# Antibody edits against non-histone chromosomal protein 6

The target is non-histone chromosomal protein 6 from leotiomyceta: MPKEAKAKKAPKGRTEKKKKDPNAPKRGLSAYMFFANEQRENVREENPGITFGQVGKVLGERWKALNDKQRTPYEAKAAQDKKRYEDEKASYNADAEEEESS

The starting antibody Fv, numbered sequentially along its heavy (H:) and light (L:) chains, is: VH: EVQLVQSGAEVKKPGESLKISCKGSGYSSTGGKTGWVRQMPGKGLEWMGFIYLDYSVTNYAPSFQGQVTISADKSISTAYLQWSSLKASDTAMYYCARKGRPGSRLAYGSWGQGTLVTVSS VL: DIQMTQSPSSLSASVGDRVTITCRASQSIFYSLAWYQQKPGKAPKLLIYAASRLQSGVPSRFSGSGSGTDFTLTISSLQPEDFATYYCQQSFLSPWTFGQGTKVEIK

Modelled complex:
């Protein structure tokens, strides 16, 4: 129905369709997630037989042990990924608007 | 078996450019990092940086940031180390080395044979 | 950067000796430490990863121990082929720094 505003946009913003679209941009990773992805194999190699849940616990402990200087590179990666997400989201929305008007 | 084969020794003058290569074979896993390590004559090992061959993301040690360029050509499994203007202090042995993804080692388990770069007047 | 300091810088030893080399990190690197052996004119060779894991094909006389900031490489009975320079390297945080090296020489 979404013809209000009468920009006949593809359903976006508040629709469940965005939640299920496999082509929608993925939200940016947090600084912790960049760290955890980088460290996960270290933790597994250092602890043979470690369980999935224990890996997460160790990664969290290592993250908390970092000082501000050590976290900065991961914060920079997270900021860059947030910009990637915002740029992709803008392009995704613009493509949907372009299809609607053609 | 992972093998890394580096380009041959170089004798250059200060101010010249240079690009040396590290060609890999024997691995099919995506991911992994190819790093460059400098060893000046009679000195220890210095980590310079790495590149992910699959998507050309680089990470440099601070002392080498802006001093060299690390690049790759994924289609031929080759990493490169490049100088735009060599200095005599760049005289060293340069190694490439590879870190793998899960099921491989986080340490540098595979090393190239080294490329000797001599920069003199 | 995480600084890695090896001790000693060099040592002289005889075949059959027990040799111990230490590596100290400027901050905790947990277990993210590797040991390499390098002979003159050759590329480094990985011996130990994850502080204590023996790389495939490396003789069992080599062992690694430690965690946090203090690490040790031990050669239980030195052999003629073990005269080389040994390096530690941390792989916890980039840049992945090396220690300055320990040269093991024939006495």
């Amino acid at each position: 129905m979404p013809k209000e505003a009468k920009a006949k946009k593809a359903p976006k913003g508040r629709t469940e369709k965005k939640k299920k679209d496999p082509n929608a941009p993925k939200r940016g990773l947090s600084a912790y997630m960049f760290f955890a992805n980088e460290q996960r194999e270290n933790v597994r190699e250092e602890n043979p037989g470690i369980t999935f849940g224990q890996v997460g616990k160790v990664l969290g402990e290592r993250w908390k042990a970092l000082n501000d200087k050590q976290r900065t590179p991961y914060e920079a990666k997270a900021a860059q990924d947030k910009k990637r997400y915002e740029d992709e989201k803008a392009s995704y929305n613009a493509d949907a608007e372009e299809e609607e008007s053609s | 078996e992972v093998q890394l084969v580096q380009s041959g020794a170089e004798v250059k003058k200060p101010g010249e450019s240079l690009k040396i290569s590290c060609k890999g074979s024997g691995y099919s896993s995506t991911g992994g990092k190819t790093g460059w390590v400098r060893q000046m004559p009679g000195k220890g090992l210095e980590w310079m940086g790495f590149i992910y061959l699959d998507y050309s993301v680089t990470n440099y040690a601070p002392s080498f940031q802006g001093q060299v360029t690390i690049s790759a050509d994924k289609s031929i499994s080759t990493a490169y180390l490049q100088w735009s203007s060599l200095k005599a202090s760049d005289t060293a042995m340069y190694y490439c080395a590879r870190k793998g993804r899960p099921g491989s080692r986080l340490a540098y388990g595979s090393w190239g044979q080294g490329t000797l770069v001599t920069v003199s007047s | 950067d995480i600084q890695m300091t090896q001790s000693p810088s060099s040592l002289s030893a005889s075949v059959g000796d027990r040799v111990t080399i230490t590596c100290r990190a400027s901050q905790s690197i947990f277990y993210s430490l590797a040991w390499y052996q390098q002979k003159p004119g050759k590329a480094p060779k990985l011996l130990i990863y994850a502080a204590s894991r023996l790389q495939s094909g490396v003789p069992s006389r080599f062992s690694g121990s430690g965690s946090g900031t203090d690490f040790t490489l031990t050669i239980s009975s030195l052999q003629p082929e073990d005269f080389a320079t040994y390096y530690c390297q941390q792989s916890f945080l980039s840049p992945w720094t090396f220690g300055q090296g320990t040269k093991v020489e024939i006495k």

All structures and outcomes here are predicted by computation, and none has been measured.

## Round 1: L:Phe92Val

L:Phe92Val, in CDR-L3, is predicted to be deleterious. The phenylalanine lies against Phe35, Gln39 and Leu66 of the target and makes a backbone hydrogen bond to Gln39. With valine, probably too short to span that surface, the model finds no reliable binding mode. The parent sequence, meaning the best design so far, is replaced only when a variant outranks it.

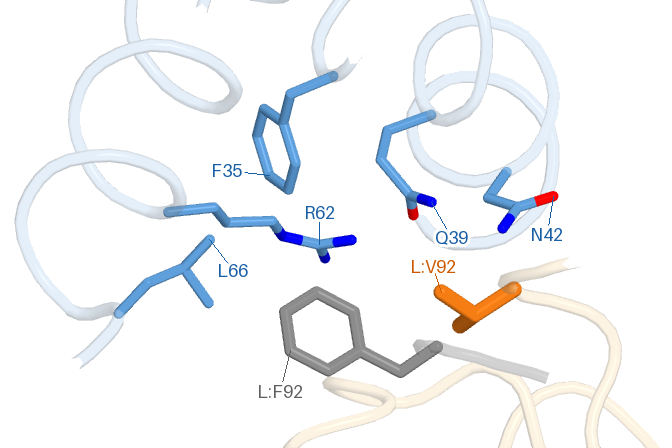
L:Phe92Val near Phe35, Gln39 and Leu66, with the old side chain gray, the new one orange and target residues blue. These views use one predicted model apiece and draw its polar contacts as dashes; the discussion ignores those that don't recur across predictions.

## Round 2: H:Gly103Asn, L:Tyr31Arg and L:Ser32Asn

Together, H:Gly103Asn, L:Tyr31Arg and L:Ser32Asn rank lower. In CDR-L1, L:Tyr31 rests on the target's Glu46, and L:Ser32 hydrogen-bonds to it through both backbone and side chain. H:Gly103, in CDR-H3, has no lasting contact. The variant's placement is uncertain, and no single edit can be blamed.

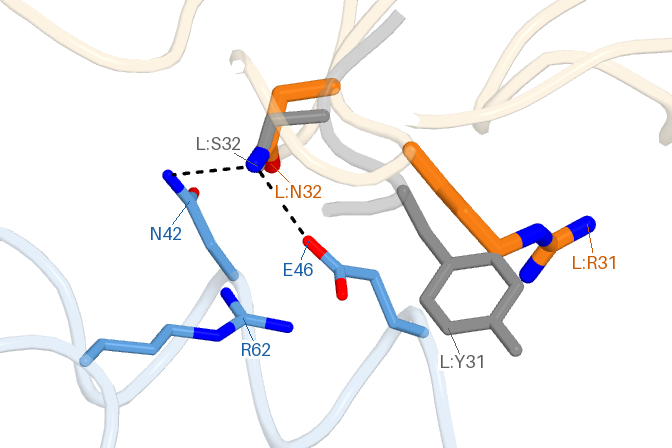
L:Ser32Asn and L:Tyr31Arg with Asn42, Glu46 and Arg62.

## Round 3: L:Ser32Asn

On its own, L:Ser32Asn comes out behind in the prediction, which could account for the previous result. Asparagine can also donate hydrogen bonds, yet the complex becomes ill defined. The small serine hydroxyl may meet Glu46 at a distance a longer side chain cannot match.

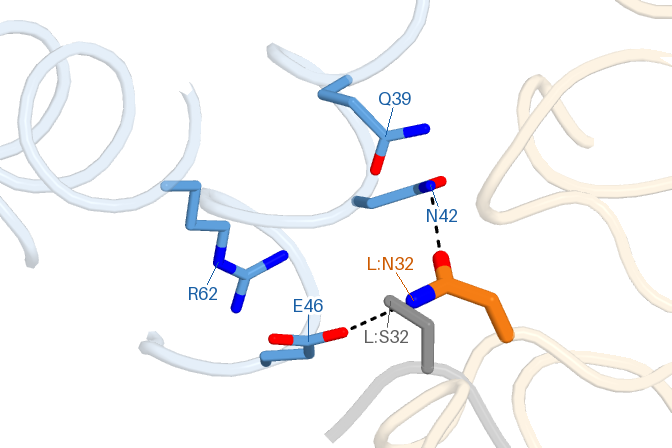
L:Ser32Asn with Gln39, Asn42, Glu46 and Arg62.

## Round 4: L:Phe92Leu

Predicted affinity is lower with L:Phe92Leu. Leucine stays hydrophobic but lacks the flat ring that covers Phe35, Gln39 and Leu66, and no dependable arrangement emerges. Shape seems to matter as well as hydrophobicity.

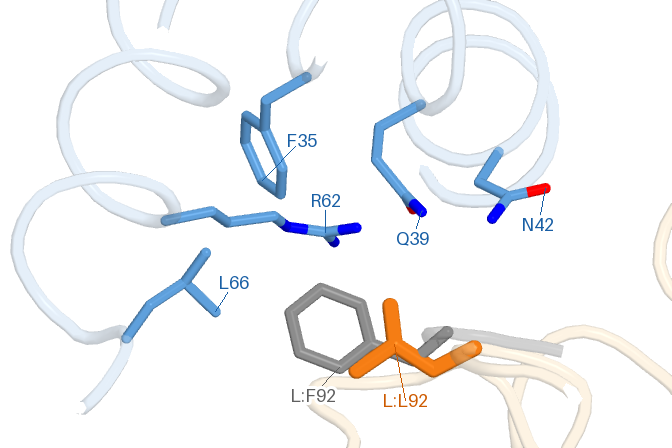
L:Phe92Leu with Phe35, Gln39 and Leu66.

## Round 5: L:Ser32Lys

L:Ser32Lys ranks below the parent sequence. Lysine could in principle pair with Glu46, but the model cannot place this antibody with confidence. Complementary charge apparently does not make up for losing serine's compact hydrogen bonding.

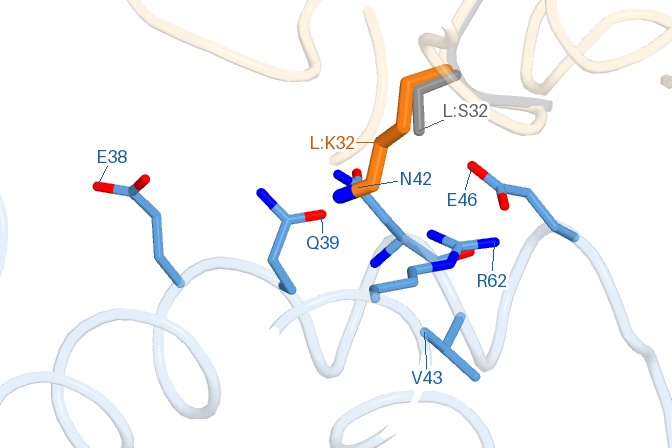
L:Ser32Lys laid onto the earlier design's pose, near Asn42, Glu46 and Arg62.

## Round 6: L:Ala50His

The CDR-L2 edit L:Ala50His is predicted to be deleterious. Alanine only grazes Glu45 and Glu46, and with histidine the docking is unresolved. The gap may be too narrow for an imidazole ring.

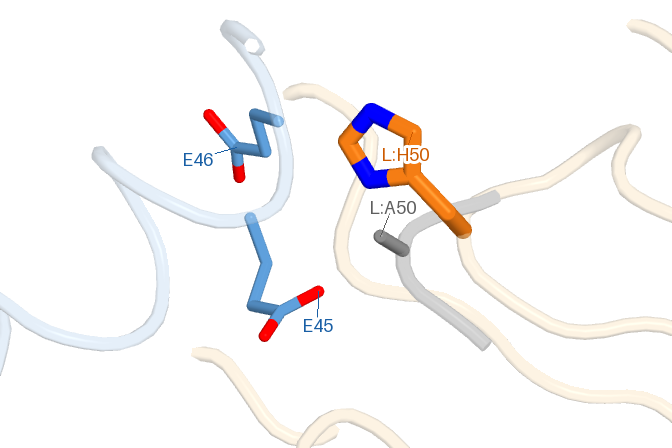
L:Ala50His beside Glu45 and Glu46.

## Round 7: L:Phe92Pro

With L:Phe92Pro, the design comes out behind in the prediction. Proline removes the ring and constrains the backbone that bonds to Gln39. Either change could explain why no settled complex appears.

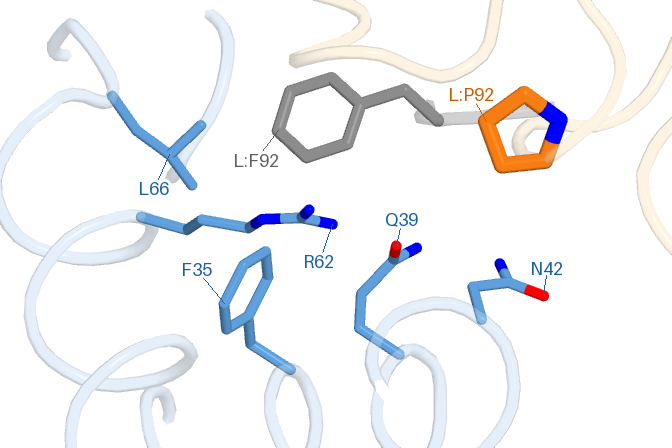
L:Phe92Pro with Phe35, Gln39 and Leu66.

## Round 8: L:Phe30Glu

L:Phe30Glu lowers predicted affinity. This CDR-L1 phenylalanine leans on the target's Arg62, a pairing that can offer nonpolar and cation–π contact. Glutamate might form a salt bridge instead, but no reliable binding mode supports one.

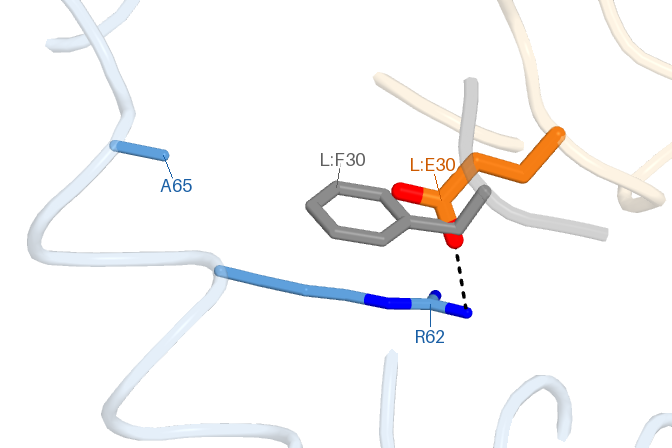
L:Phe30Glu beside Arg62 and Ala65.

## Round 9: H:Gly103Lys, L:Phe30Gln and L:Ser32Arg

The combination of H:Gly103Lys, L:Phe30Gln and L:Ser32Arg ranks lower. It gives up both the ring on Arg62 and the hydroxyl on Glu46, while adding bulk at a glycine with no stable contact. The docking is uncertain, and the effects cannot be separated.

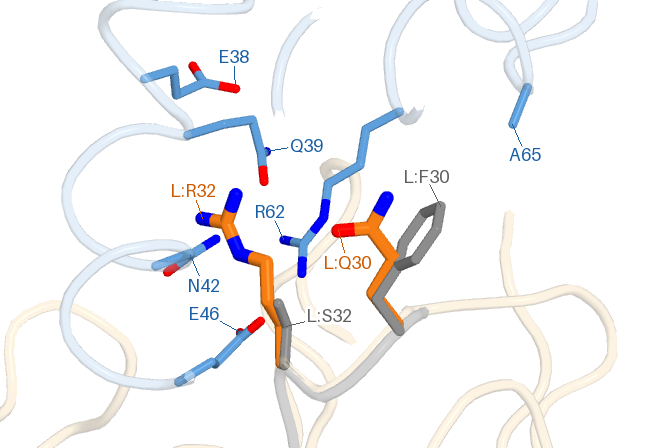
L:Ser32Arg and L:Phe30Gln laid onto the earlier design's pose, near Glu46 and Arg62.

## Round 10: L:Phe92Gln

L:Phe92Gln is predicted to be deleterious. Glutamine has reach, but its polar amide is presumably a poor substitute for a ring against Phe35 and Leu66. The antibody's position is left in doubt.

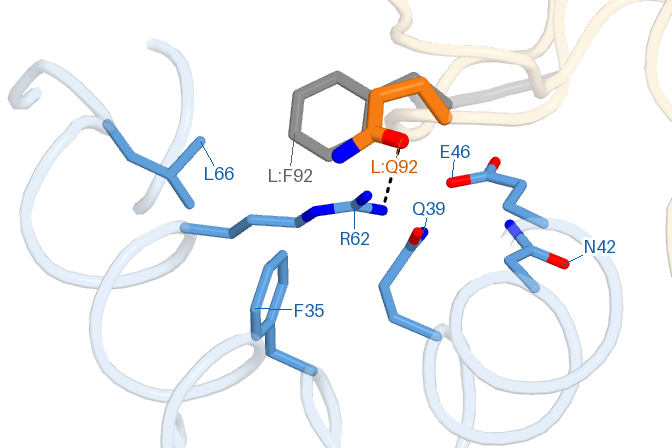
L:Phe92Gln with Phe35, Gln39 and Leu66.

## Round 11: L:Ser32Arg, L:Ala50Thr and L:Phe92Tyr

Predicted affinity falls with L:Ser32Arg, L:Ala50Thr and L:Phe92Tyr. Two small residues facing Glu46 grow, the ring beside Leu66 gains a hydroxyl, and the model no longer defines the complex. Since L:Ser32 is already sensitive to replacement, this says little about tyrosine itself.

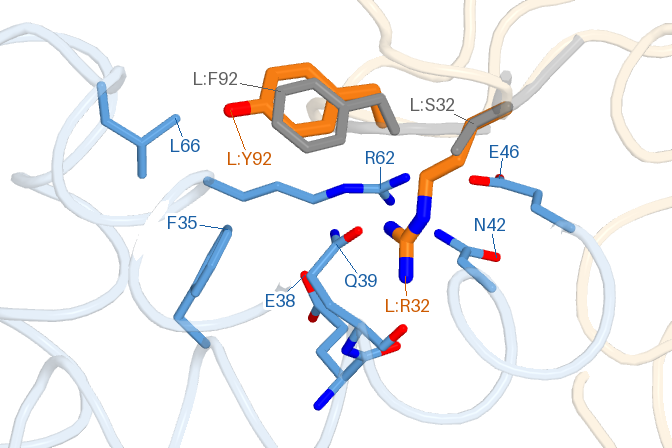
L:Phe92Tyr and L:Ser32Arg laid onto the earlier design's pose, near Phe35, Glu46 and Leu66.

## Round 12: H:Arg105Val

H:Arg105Val, in CDR-H3, is predicted to be beneficial and enters the parent sequence. Despite its charge, the arginine only brushes Glu45. Valine nestles against Glu41 and Glu45 on the target's helix and makes a backbone hydrogen bond to Glu45.

Nearby, H:Arg101 gains a salt bridge to Glu45 and H:Leu106 reaches Glu46, although L:Ser32 loses its backbone bond to Glu46. The compact side chain probably lets the loop sit closer, using the nonpolar stems of the glutamates as a packing surface.

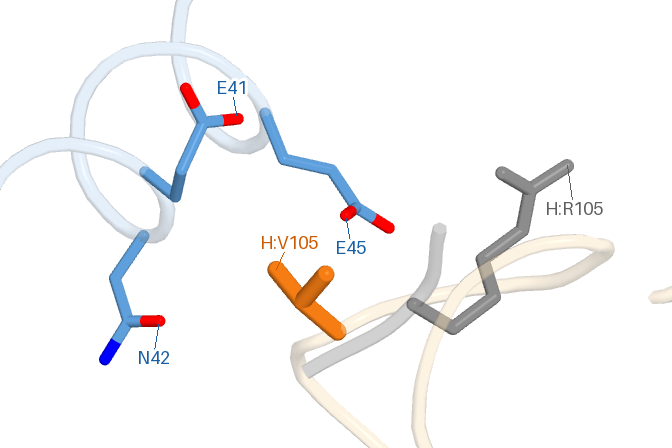
H:Arg105Val with Glu41, Asn42 and Glu45.

## Round 13: H:Arg101Lys, H:Ser104Lys and L:Arg53Val

H:Arg101Lys, H:Ser104Lys and L:Arg53Val come out behind in the prediction and are dropped. In the parent sequence, H:Arg101 forms salt bridges with Glu41 and Glu45, H:Ser104 hydrogen-bonds to Glu45, and L:Arg53 in CDR-L2 bonds to the Glu45 backbone and touches Pro48. None of the replacements holds a contact.

The antibody shifts, costing H:Val105 its backbone bond and H:Leu106 its packing on Asn42 and Glu46. Gains at H:Pro102, L:Ser32 and L:Ala50 apparently do not offset the combined losses.

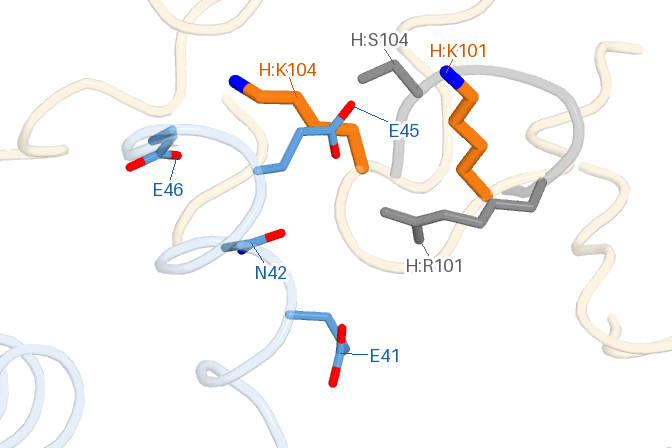
H:Arg101Lys and H:Ser104Lys near Glu41 and Glu45.

## Round 14: L:Phe92Ser

Predicted affinity is much lower with L:Phe92Ser. The backbone bond to Gln39 survives, and L:Ser91 gains one to Asn42, but the packing on Phe35, Gln39 and Leu66 disappears. H:Leu106 also leaves Glu46. This suggests that the position's value lies largely in the ring.

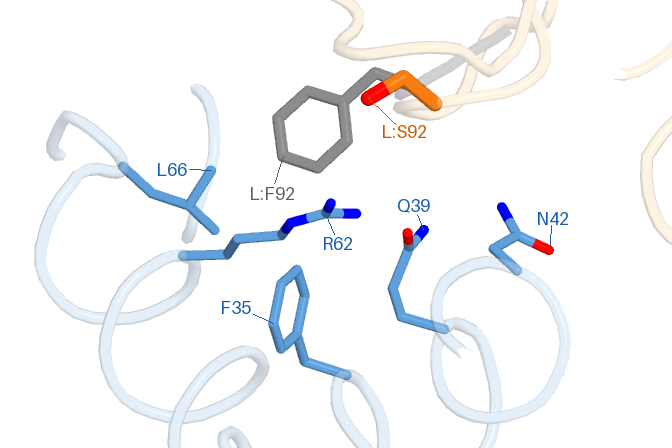
L:Phe92Ser with Phe35, Gln39, Asn42 and Leu66.

## Round 15: L:Tyr31Met

L:Tyr31Met ranks higher and is carried forward. Methionine keeps the packing on Glu46 and adds a backbone hydrogen bond to it. L:Ala50 also settles against Glu46, while L:Phe92 loses touch with Phe35. A slimmer, flexible side chain may let CDR-L1 approach the glutamate more closely.

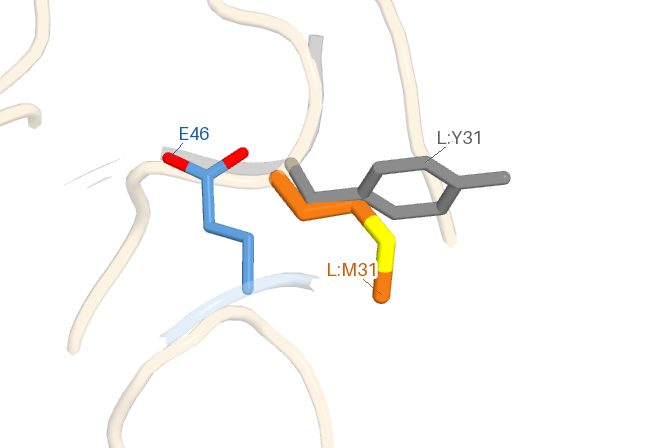
L:Tyr31Met beside Glu46.

## Round 16: L:Phe30Asp

L:Phe30Asp is predicted to be strongly deleterious. It trades the ring on Arg62 for a short carboxylate, and no trustworthy complex results. As with glutamate, opposite charge seems unable to replace aromatic packing here.

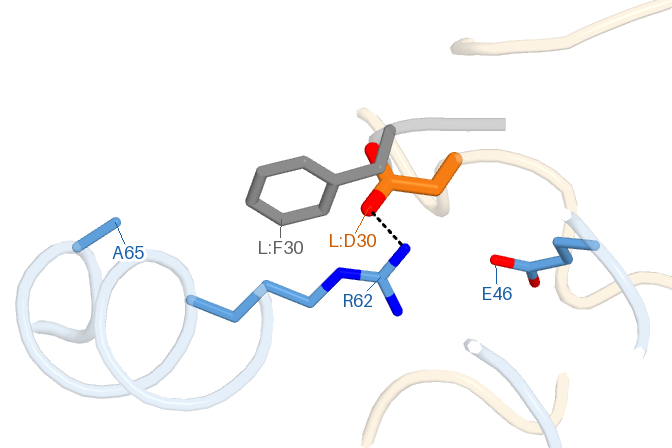
L:Phe30Asp with Glu46, Arg62 and Ala65.

## Round 17: H:Val57Glu, H:Arg101Pro and L:Met31Lys

H:Val57Glu, H:Arg101Pro and L:Met31Lys come out ahead in the prediction, and all join the parent sequence. In CDR-H2, where valine had no lasting contact, H:Glu57 forms a salt bridge with the target's Lys77. L:Lys31 keeps methionine's packing and backbone bond at Glu46, with no salt bridge seen.

H:Pro101 gives up the arginine's salt bridges to Glu41 and Glu45, while H:Val105 adds packing on Asn42. The new charge pair or a stiffer CDR-H3 could explain the gain, but no edit is tested alone.

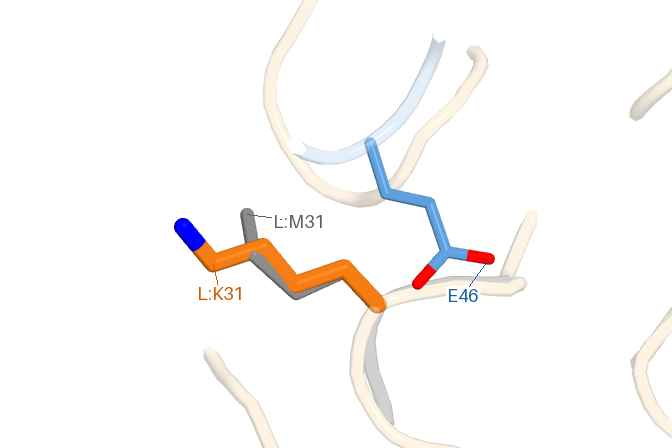
L:Met31Lys beside Glu46.

## Round 18: H:Glu57His, L:Ser32His and L:Arg53Asn

The set H:Glu57His, L:Ser32His and L:Arg53Asn ranks far lower and is discarded. It removes the side chains that pair with Lys77, bond to Glu46 and reach the Glu45 backbone. The model cannot position the variant reliably, and each edit's share is unknown.

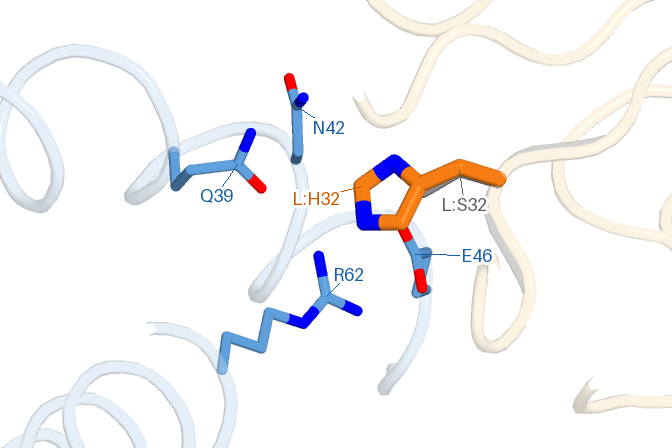
L:Ser32His laid onto the earlier design's pose, near Asn42, Glu46 and Arg62.

## The final design

The best design comes from round 17 and differs from the start by H:Val57Glu, H:Arg101Pro, H:Arg105Val and L:Tyr31Lys. It ranks far higher than the starting antibody, and its interface is predicted with confidence.

Its sequence is: VH: EVQLVQSGAEVKKPGESLKISCKGSGYSSTGGKTGWVRQMPGKGLEWMGFIYLDYSETNYAPSFQGQVTISADKSISTAYLQWSSLKASDTAMYYCARKGPPGSVLAYGSWGQGTLVTVSS VL: DIQMTQSPSSLSASVGDRVTITCRASQSIFKSLAWYQQKPGKAPKLLIYAASRLQSGVPSRFSGSGSGTDFTLTISSLQPEDFATYYCQQSFLSPWTFGQGTKVEIK

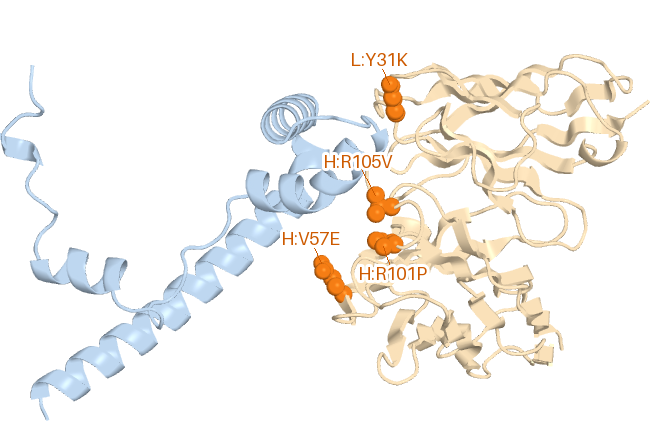
The whole final complex, with the target pale blue, the antibody pale orange and side chains that differ from the start as orange spheres.

## What this target wants from a binder

Along the helical stretch from Glu41 to Glu46, the predictions favor close packing and hydrogen bonds over simply adding positive charge. H:Val105 and H:Leu106 supply aliphatic surface, while H:Ser104 and L:Arg53 bond to Glu45. Around Glu46, they favor small residues at L:Ser32 and L:Ala50 and a flexible chain at L:31, either methionine or, alongside other edits, lysine.

They also favor phenylalanine at L:30, against Arg62, and at L:92, which ends up against Gln39, Arg62 and Leu66. L:Gln27 and L:Leu93 extend the interface to Gln70. An acid at H:57 can reach Lys77, though its separate benefit is untested.

The edits to avoid, by these predictions, are those that remove either ring, put an acid at L:30, or enlarge L:Ser32 or L:Ala50.